# Reading a nanobody interface on an EF-hand domain

The target is an EF-hand domain-containing protein from Pseudomonadota, and the sequence shown may be one domain of it. EF-hand proteins typically bind calcium through loops rich in acidic residues. Structures and outcomes alike are computed, not measured: each effect reported here rests on how a structure prediction model rates the interface.

Target sequence: MKTYEGKRSIDGLLVTVDGRPLPEHYEVKQFTSWGFEWTYEGTSPQQLALAILYDHLGDKERAIRLSEPFMKKIVADMDNDWTLTAEEIDAALREIGRK

The binder is a nanobody, a single antibody domain with three variable loops, CDR1 to CDR3. Residues are numbered straight along each chain.

Starting design: QVQLQESGGGLVQAGGSLRLSCAASGSISNILLMGWYRQAPGKEREFVATITSSGRIFYADSVKGRFTISRDNAKNTVYLQMNSLKPEDTAVYYCAVVQHDYDDYGGDTYYWGQGTQVTVSS

A model of the two together, with the target as the first chain:
């Protein structure tokens, strides 16, 4: 079961999936040129949402479409150090899907 | 573009206090995040404190209870009140601002100050 982790550090907000760096996935959709961010609503937080969702779902179109609501629901509310499990991602997507 | 100017650094004895200021100027639009980072010699730059546009505040564990971040939105200025300073707080302190720039490729832009030295002697 995949676990995503983020820490606010000098290396620009390093994000990992099971201990390995999570790519920004600009090839899927580029919302920012400045890498990942969290704790607020914006284009860098949306890039993080996209990267998590693409890694989790494997589906470019779903990752793009869900990136904004997932950013607003999850990424904007993260603490500076966070973890996110596949089960938590699925729960968030079920909540987004009710709309 | 945005320019950041830090001030308030200096030499202080352990147990003392300093107040850092960082004023943002230039093409100010939608500031999303303001904060402070620090870098000691031979170490990586580390997070100290941030404050978001919605007012959420975050601190590194090493500074909780001793440092206070605040901002003055009318002046586009962020402050760091540093109390109970320890020698291990010695570092260059950098101001950072994240702003949504309509001229930027993809949106949010990270701006950094040039840093201000804080030295805490025992």
């Amino acid at each position: 079961m995949k676990t995503y982790e983020g820490k606010r550090s000098i290396d620009g907000l390093l994000v990992t999936v099971d201990g390995r760096p999570l790519p920004e996935h600009y090839e899927v959709k580029q919302f920012t040129s400045w890498g990942f961010e969290w704790t607020y609503e914006g284009t860098s937080p949306q890039q993080l949402a996209l990267a998590i969702l693409y890694d989790h779902l494997g589906d470019k179109e779903r990752a793009i479409r869900l990136s904004e609501p997932f950013m607003k629901k999850i990424v904007a509310d993260m603490d500076n150090d966070w973890t996110l499990t596949a089960e938590e991602i699925d729960a968030a997507l079920r909540e987004i899907g009710r709309k | 573009q945005v320019q950041l100017q830090e001030s308030g650094g200096g030499l202080v004895q352990a147990g003392g206090s300093l107040r850092l200021s960082c004023a943002a100027s230039g093409s100010i639009s939608n500031i999303l995040l303001m904060g402070w980072y620090r870098q000691a010699p031979g170490k990586e730059r580390e997070f100290v404190a941030t404050i978001t546009s919605s007012g959420r505040i975050f601190y590194a564990d090493s500074v909780k209870g001793r440092f206070t971040i605040s901002r003055d939105n009318a002046k586009n200025t962020v402050y760091l009140q540093m109390n109970s300073l320890k020698p291990e707080d010695t570092a260059v302190y950098y101001c950072a601002v994240v702003q949504h720039d309509y001229d930027d490729y993809g949106g949010d832009t990270y701006y950094w100050g040039q840093g201000t030295q804080v030295t805490v002697s025992s």

## How the starting design sits

In the model, CDR1's Leu32 and Leu33 rest against the target's Tyr40. In CDR2, Arg56 forms a salt bridge with target Asp79 and hydrogen-bonds to the backbone of target Thr39, Ala76, Asp77 and Met78, while Phe58 covers target Thr39 and Asn80. In CDR3, Asp108 hydrogen-bonds around target Thr43 and Ser44, and Tyr110 meets target Trp34 and Glu37. Framework residue Phe47 lies against target Arg8 and Asn80.

## CDR2 and the tip of CDR3

Problem: Before R56S + G106F + Y110K goes on the order sheet, tell me: is it predicted to hurt binding? Arg56 makes the contacts just described, Gly106 only grazes the target near Thr43, and Tyr110 touches target Trp34 and Glu37.

Solution: Yes, predicted binding suffers, and the starting design remains the working design. The model gives no reliable placement for the new side chains. Ser56 has no charge to pair with target Asp79, which may contribute, but the three edits can't be separated.

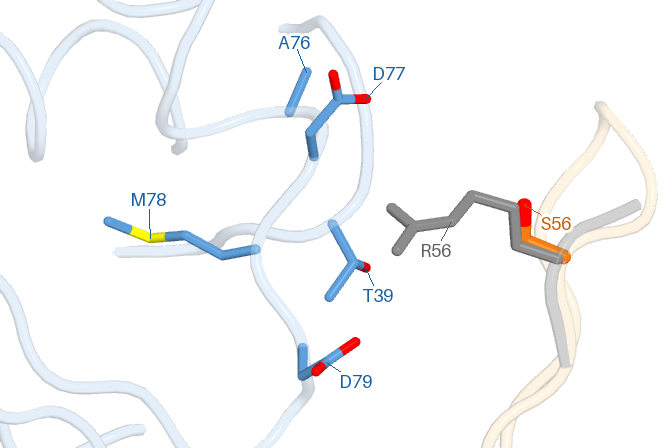
Close-up of R56S laid onto the earlier design's pose, with the old side chain gray, the new one orange, and target Thr39, Ala76, Asp77, Met78 and Asp79 blue. Here and below, any dashes link polar atoms that lie close in one sampled model; the description keeps to bonds found in a majority of the models.

Problem: Is this binder improved by S54K + T109Q + Y110R? Ser54, in CDR2, has no steady contact. Thr109 leans on target Trp34, and Tyr110 on target Trp34 and Glu37.

Solution: It appears so; binding is predicted to improve, and this becomes the working design. Lys54 now pairs with target Glu41 and Arg110 with target Glu37, though Arg110 also sits near the like-charged target Arg8. Gln109 makes only light contact with Trp34. Two new opposite-charge pairs are a likely reason for the gain.

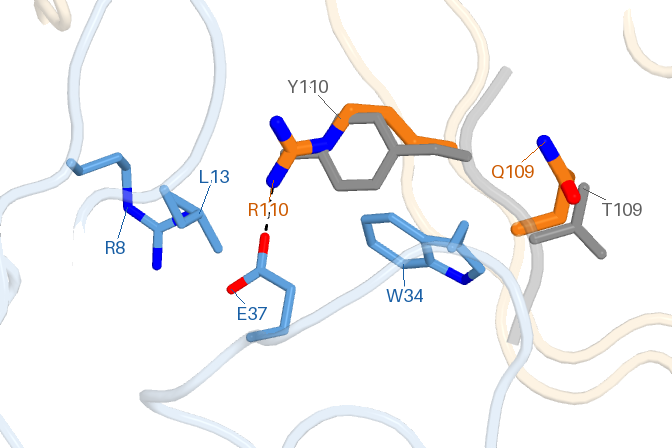
Close-up of Y110R and T109Q, with target Arg8, Leu13, Trp34 and Glu37.

Problem: Can you say whether Y105G + G107T damages the predicted interface? Both positions are in CDR3. In the working design Tyr105 has no steady contact, and Gly107 brushes target Thr43.

Solution: No, it likely benefits predicted binding, and both edits are kept. Thr107 lightly touches target Phe31 and Thr43, while Asp108 loses some contacts, including a hydrogen bond to target Tyr40. The contacts don't explain the improvement.

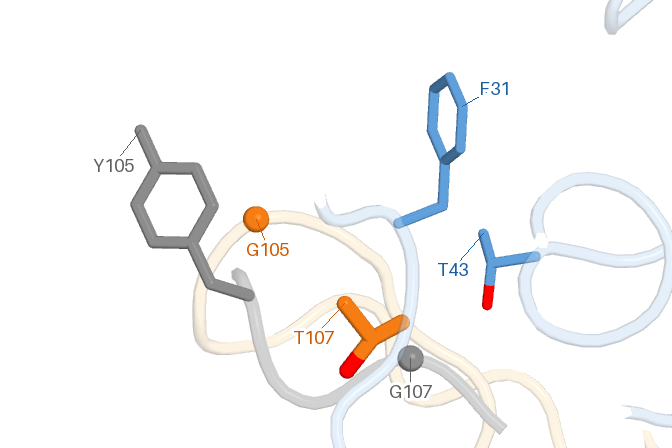
Close-up of G107T and Y105G, with target Phe31 and Thr43.

## The heart of CDR3

Problem: Before H100F is ordered, is it predicted to hurt binding? His100, in CDR3, only skims target Thr43.

Solution: No, it's essentially neutral in the prediction, and the working design stays as it was. Phe100 finds no steady contact of its own. Asp108 gains hydrogen bonds to target Tyr40 and Ser44, yet no net benefit is predicted.

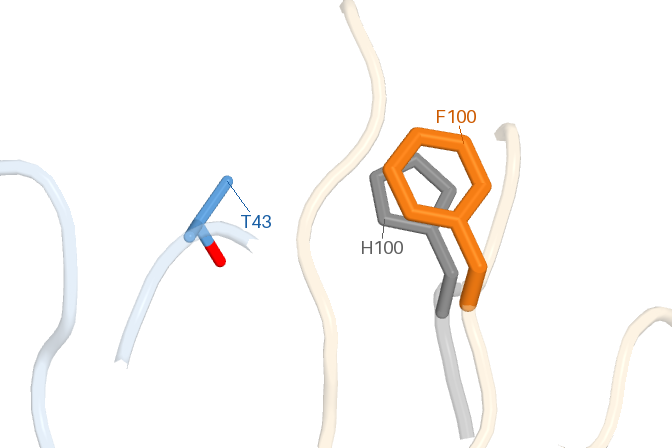
Close-up of H100F, with target Thr43.

Problem: Is the binder improved by D108Q? Asp108's side chain hydrogen-bonds to the backbone of target Thr43, and its own backbone bonds to target Trp34 and Thr43. It also lies against target Gly42.

Solution: It appears not; predicted binding worsens greatly, and Asp108 stays. The model no longer places this residue with confidence. Gln is polar but uncharged and longer, so the lost negative charge is a plausible cause. Because this is a single edit, the loss belongs to position 108.

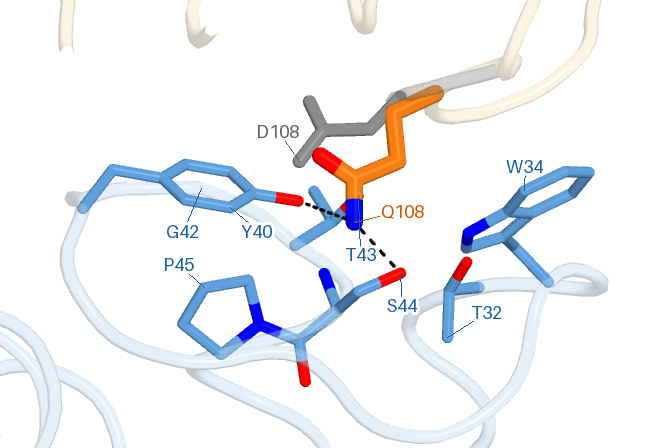
Close-up of D108Q, with target Thr32, Trp34, Tyr40, Gly42, Thr43, Ser44 and Pro45.

## Where CDR1, CDR2 and CDR3 meet the target

Problem: Would L32I + D108L + R110Y damage the predicted interface? Leu32 rests against target Tyr40, Asp108 holds target Thr43, and Arg110 lies against target Trp34.

Solution: Yes, binding is predicted to suffer badly, and the working design is unchanged. None of the three new residues gets a trustworthy position. Leu108 is nonpolar and can't replace Asp108's side-chain hydrogen bonds, a likely part of the loss. The shares of the other two edits are unknown.

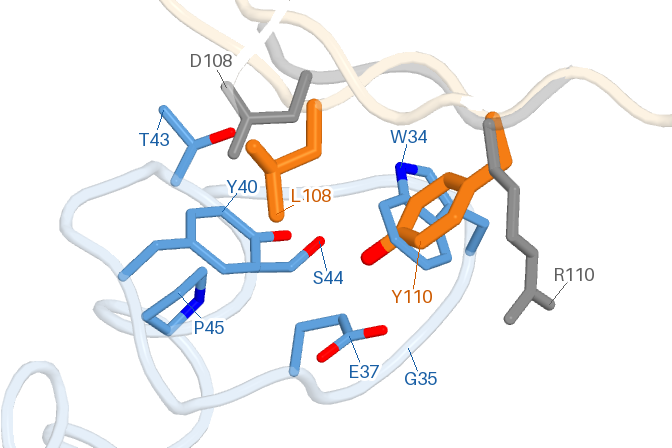
Close-up of D108L and R110Y laid onto the earlier design's pose, with target Trp34, Gly35, Glu37, Tyr40, Thr43, Ser44 and Pro45.

Problem: Before L32F + F58T + Q109L goes on the order sheet, is it predicted to hurt? Leu32 meets target Tyr40, Phe58 covers target Thr39, Asp79 and Asn80, and Gln109 lightly touches target Ser33 and Trp34.

Solution: Yes, predicted binding falls sharply, and the edits are dropped. The modelled contacts can't be trusted here. Thr58 is much smaller than Phe and probably covers less of the target, but the trial doesn't isolate that edit.

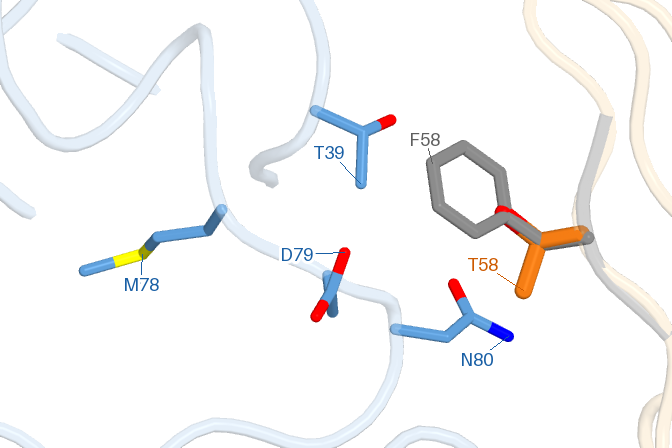
Close-up of F58T laid onto the earlier design's pose, with target Thr39, Met78, Asp79 and Asn80.

Problem: Is this binder improved by L33V + T50G + F58Y? Leu33 rests on target Tyr40, Thr50 makes slight contact with target Asn80, and Phe58 covers target Thr39, Asp79 and Asn80.

Solution: It appears not; a large loss is predicted, and the working design stands. Tyr58 keeps an aromatic ring, so losing the ring can't be the explanation here. With no dependable pose and three edits together, the cause stays open.

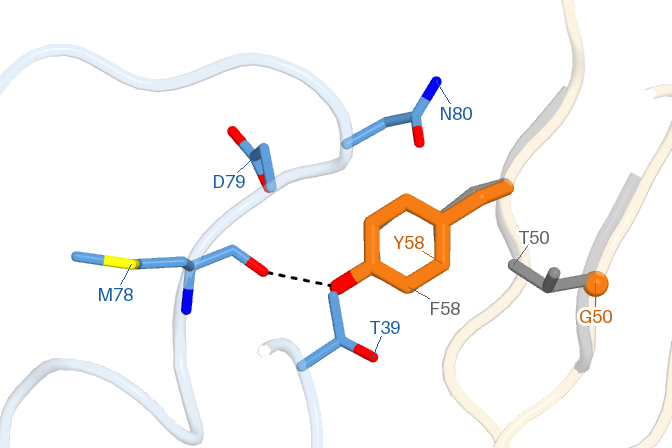
Close-up of F58Y and T50G, with target Thr39, Met78, Asp79 and Asn80.

Problem: Does I57T damage the predicted interface? Ile57 is in CDR2, between Arg56 and Phe58, and has no steady contact with the target.

Solution: No, it likely benefits predicted binding, and Thr57 joins the working design. Thr57 makes no steady contact either, so the interface doesn't explain the gain. The credit still belongs to this edit, since it was made alone.

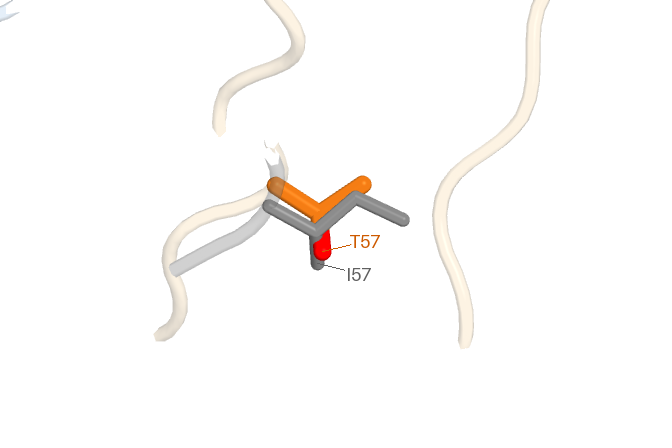
Close-up of I57T, where no target residue is close enough to be drawn.

Problem: Before L32W + L33G + T107N is ordered, is it predicted to hurt? Both leucines rest against target Tyr40, and Thr107 skims target Phe31 and Thr43.

Solution: Yes, predicted binding suffers heavily, and all three edits are left out. The new residues have no reliable placement. Gly33 has no side chain to lay against target Tyr40, which may be part of the trouble, alongside the much bulkier Trp32.

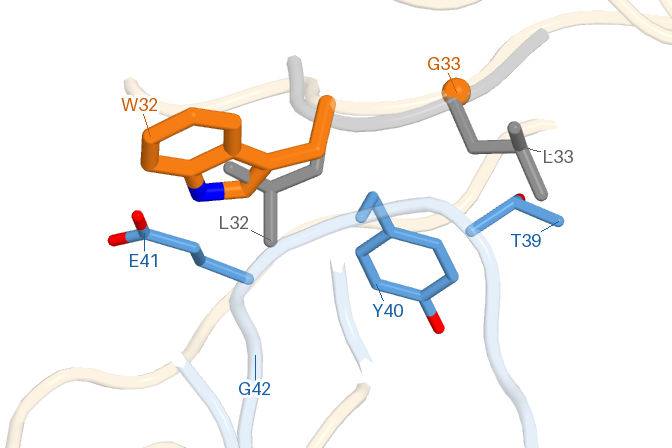
Close-up of L32W and L33G laid onto the earlier design's pose, with target Thr39, Tyr40, Glu41 and Gly42.

## CDR3's flanks and the CDR2 strand

Problem: Is the binder improved by V98F + R110G? Val98, early in CDR3, sits against target Trp34 and Tyr40; Arg110, near its end, also lies on target Trp34.

Solution: It appears not; binding is predicted to worsen greatly, and the working design keeps Val98 and Arg110. Neither new residue is placed confidently. Gly110 has no side chain to cover target Trp34, a probable contributor, but Phe98's effect is not separated.

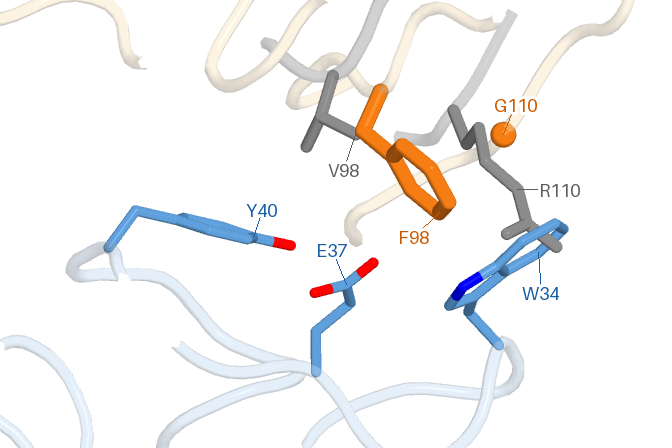
Close-up of V98F and R110G, with target Trp34, Glu37 and Tyr40.

Problem: Can you tell whether T52N + S53D + H100F damages the predicted interface? In CDR2, Thr52 grazes target Thr39 and Ser53 has no steady contact; His100 has none either.

Solution: No, it likely benefits predicted binding, and all three edits enter the working design. Asn52's side chain hydrogen-bonds to the backbone of target Thr39, a plausible help. Asp53 touches nothing steadily, and Phe100 only skims target Thr43. Arg56 exchanges several backbone hydrogen bonds for a salt bridge with target Asp77. The gain belongs to the set.

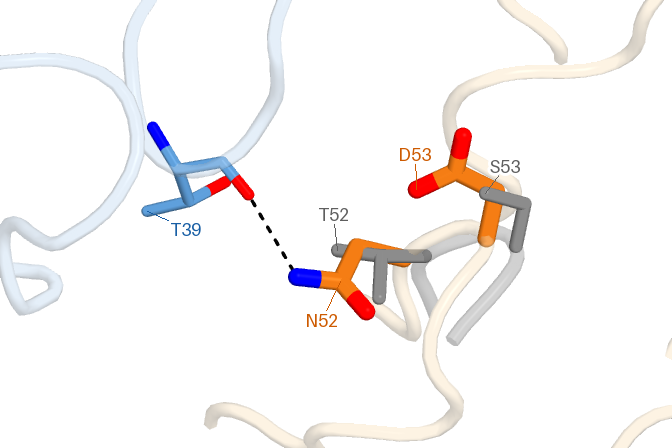
Close-up of T52N and S53D, with target Thr39.

Problem: Before L32F + F58L + Y59R goes on the order sheet, is it predicted to hurt? Leu32 meets target Tyr40, Phe58 covers target Thr39, Asp79 and Asn80, and Tyr59's backbone hydrogen-bonds to target Asn80.

Solution: Yes, a large loss is predicted, and the edits go no further. Phe32 still meets target Tyr40, but Leu58 no longer reaches target Asn80, and Arg59 has no steady contact. Leu's smaller side chain may explain some of the loss; the rest can't be divided.

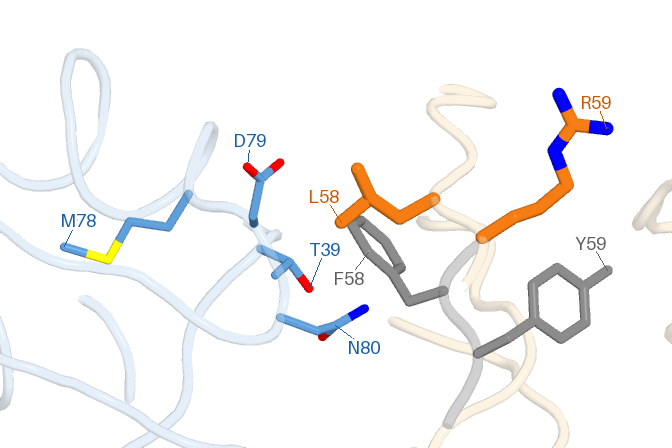
Close-up of F58L and Y59R, with target Thr39, Met78, Asp79 and Asn80.

Problem: Is this binder improved by L33I + R56Y + D108A? Leu33 rests on target Tyr40, Arg56 pairs with target Asp77, and Asp108 hydrogen-bonds to target Trp34, Tyr40, Thr43 and Ser44.

Solution: It appears not; predicted binding drops severely, and the working design holds its place. The new side chains have no settled position. Ala108 can make no side-chain hydrogen bonds, a likely factor, while Tyr56 also removes a positive charge.

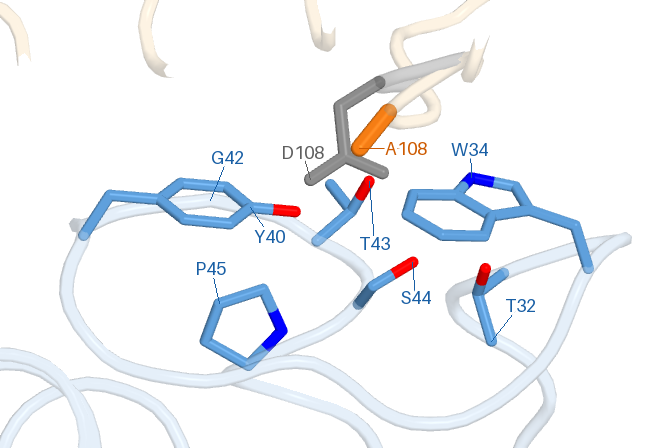
Close-up of D108A laid onto the earlier design's pose, with target Thr32, Trp34, Tyr40, Gly42, Thr43, Ser44 and Pro45.

Problem: Does Y59F + R110Y damage the predicted interface? Tyr59's backbone hydrogen-bonds to target Asn80, and Arg110 lies against target Trp34.

Solution: Yes, predicted binding likely suffers, so neither edit is kept. Tyr110 does touch target Trp34 and Glu37, but Phe59 only grazes target Asn80. Hydrogen bonds from Asp108 to target Trp34 and from Gln109 to target Ser33 also disappear, which may outweigh what Tyr110 gains.

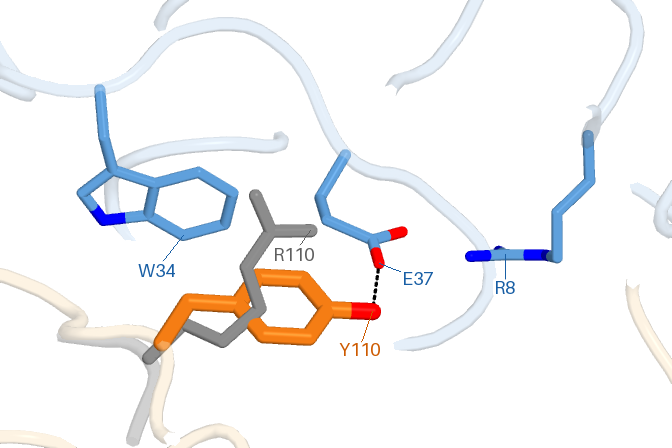
Close-up of R110Y, with target Arg8, Trp34 and Glu37.

## Positions at the edge, and CDR2 again

Problem: Before Q99D is ordered, is it predicted to hurt binding? Gln99 is in CDR3 but has no steady contact with the target.

Solution: No, it's essentially neutral in the prediction, and Gln99 stays. Asp99 makes no steady contact either, which fits the flat result.

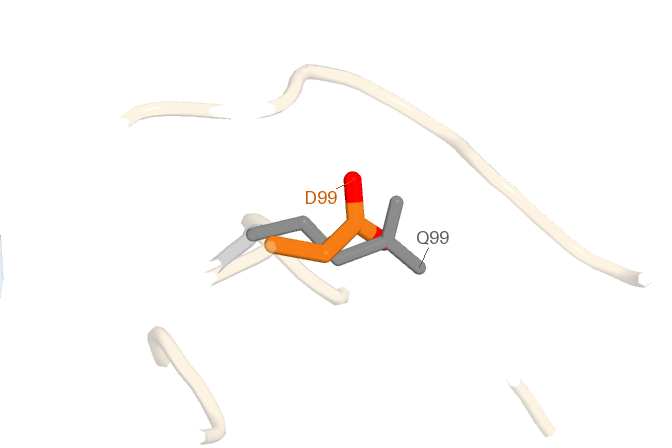
Close-up of Q99D, where no target residue is close enough to be drawn.

Problem: Is the binder improved by S29F? Ser29, in CDR1, doesn't steadily touch the target.

Solution: It appears not; predicted binding hardly changes, and the working design keeps Ser29. Phe29 is far larger but still finds no steady partner on the target.

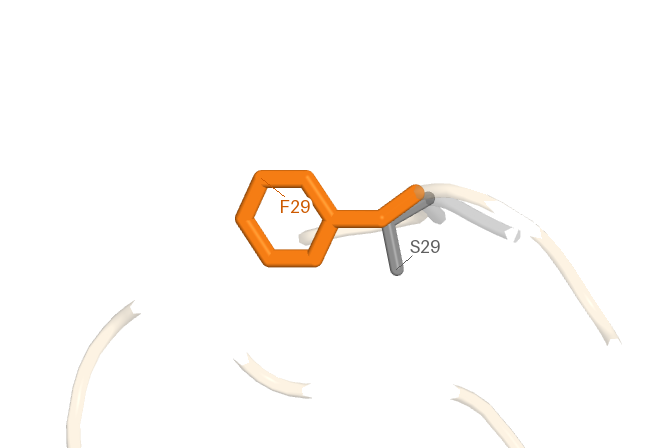
Close-up of S29F, where no target residue is close enough to be drawn.

Problem: Would R56Q + F58I + G106N damage the predicted interface? Arg56 pairs with target Asp77, Phe58 covers target Thr39, Asp79 and Asn80, and Gly106 skims target Thr43.

Solution: Yes, binding is predicted to suffer greatly, and the edits are rejected. Gln56 is uncharged and can't form the salt bridge, a likely contributor. Ile58 loses target Asn80, and Asn106 still only skims Thr43. Arg110 gains a salt bridge with target Glu37, but that doesn't rescue the set.

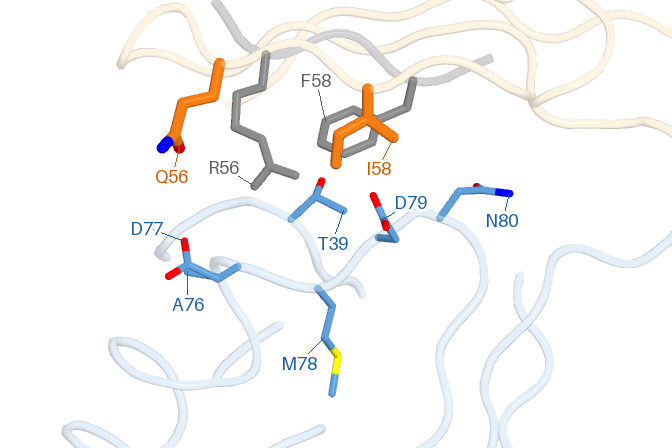
Close-up of F58I and R56Q, with target Thr39, Ala76, Asp77, Met78, Asp79 and Asn80.

## The best design

The best design is the one that took in T52N + S53D + H100F, on top of the edits kept earlier. Its binding is predicted to be far better than the starting design's.

Final design: QVQLQESGGGLVQAGGSLRLSCAASGSISNILLMGWYRQAPGKEREFVATINDKGRTFYADSVKGRFTISRDNAKNTVYLQMNSLKPEDTAVYYCAVVQFDYDDGGTDQRYWGQGTQVTVSS

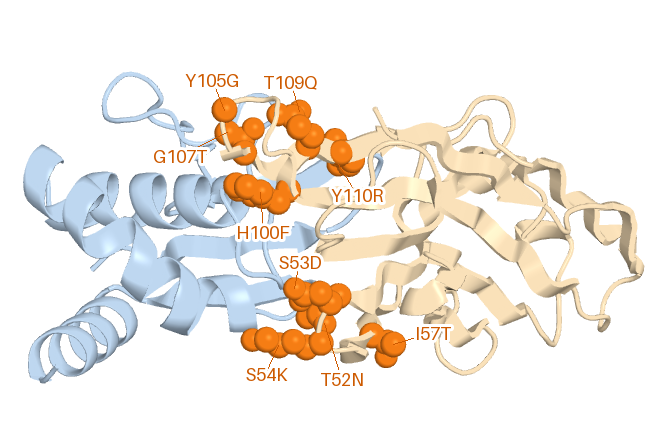
The whole final complex, with the target pale blue, the binder pale orange, and side chains that differ from the start shown as orange spheres.

## What this target wants from a binder

The predictions favor Asp at 108 most clearly. Gln alone there brings a large loss, and the sets containing Leu or Ala fare just as badly. A short, negatively charged side chain appears to suit the target around Thr43 and Ser44.

They also favor leucines at 32 and 33 against target Tyr40, and Phe at 58 over target Thr39, Asp79 and Asn80. Every set that changes these residues does much worse, but no edit there was tested alone, so this advice is less certain.

A positive charge at 56 suits target Asp77 and Asp79, and Lys54 can pair with target Glu41. Arg at 110 fits beside target Trp34 and Glu37, and Asn at 52 can reach the backbone of target Thr39. These, too, rest on combined edits. Thr at 57 helps on its own, for reasons the contacts don't show.

Positions 29 and 99 tolerate the single changes tried, as does 100, so they offer little leverage by themselves. What the predictions advise against is removing Asp108's charge, and, more tentatively, shrinking Phe58, neutralizing Arg56 or disturbing the leucine pair.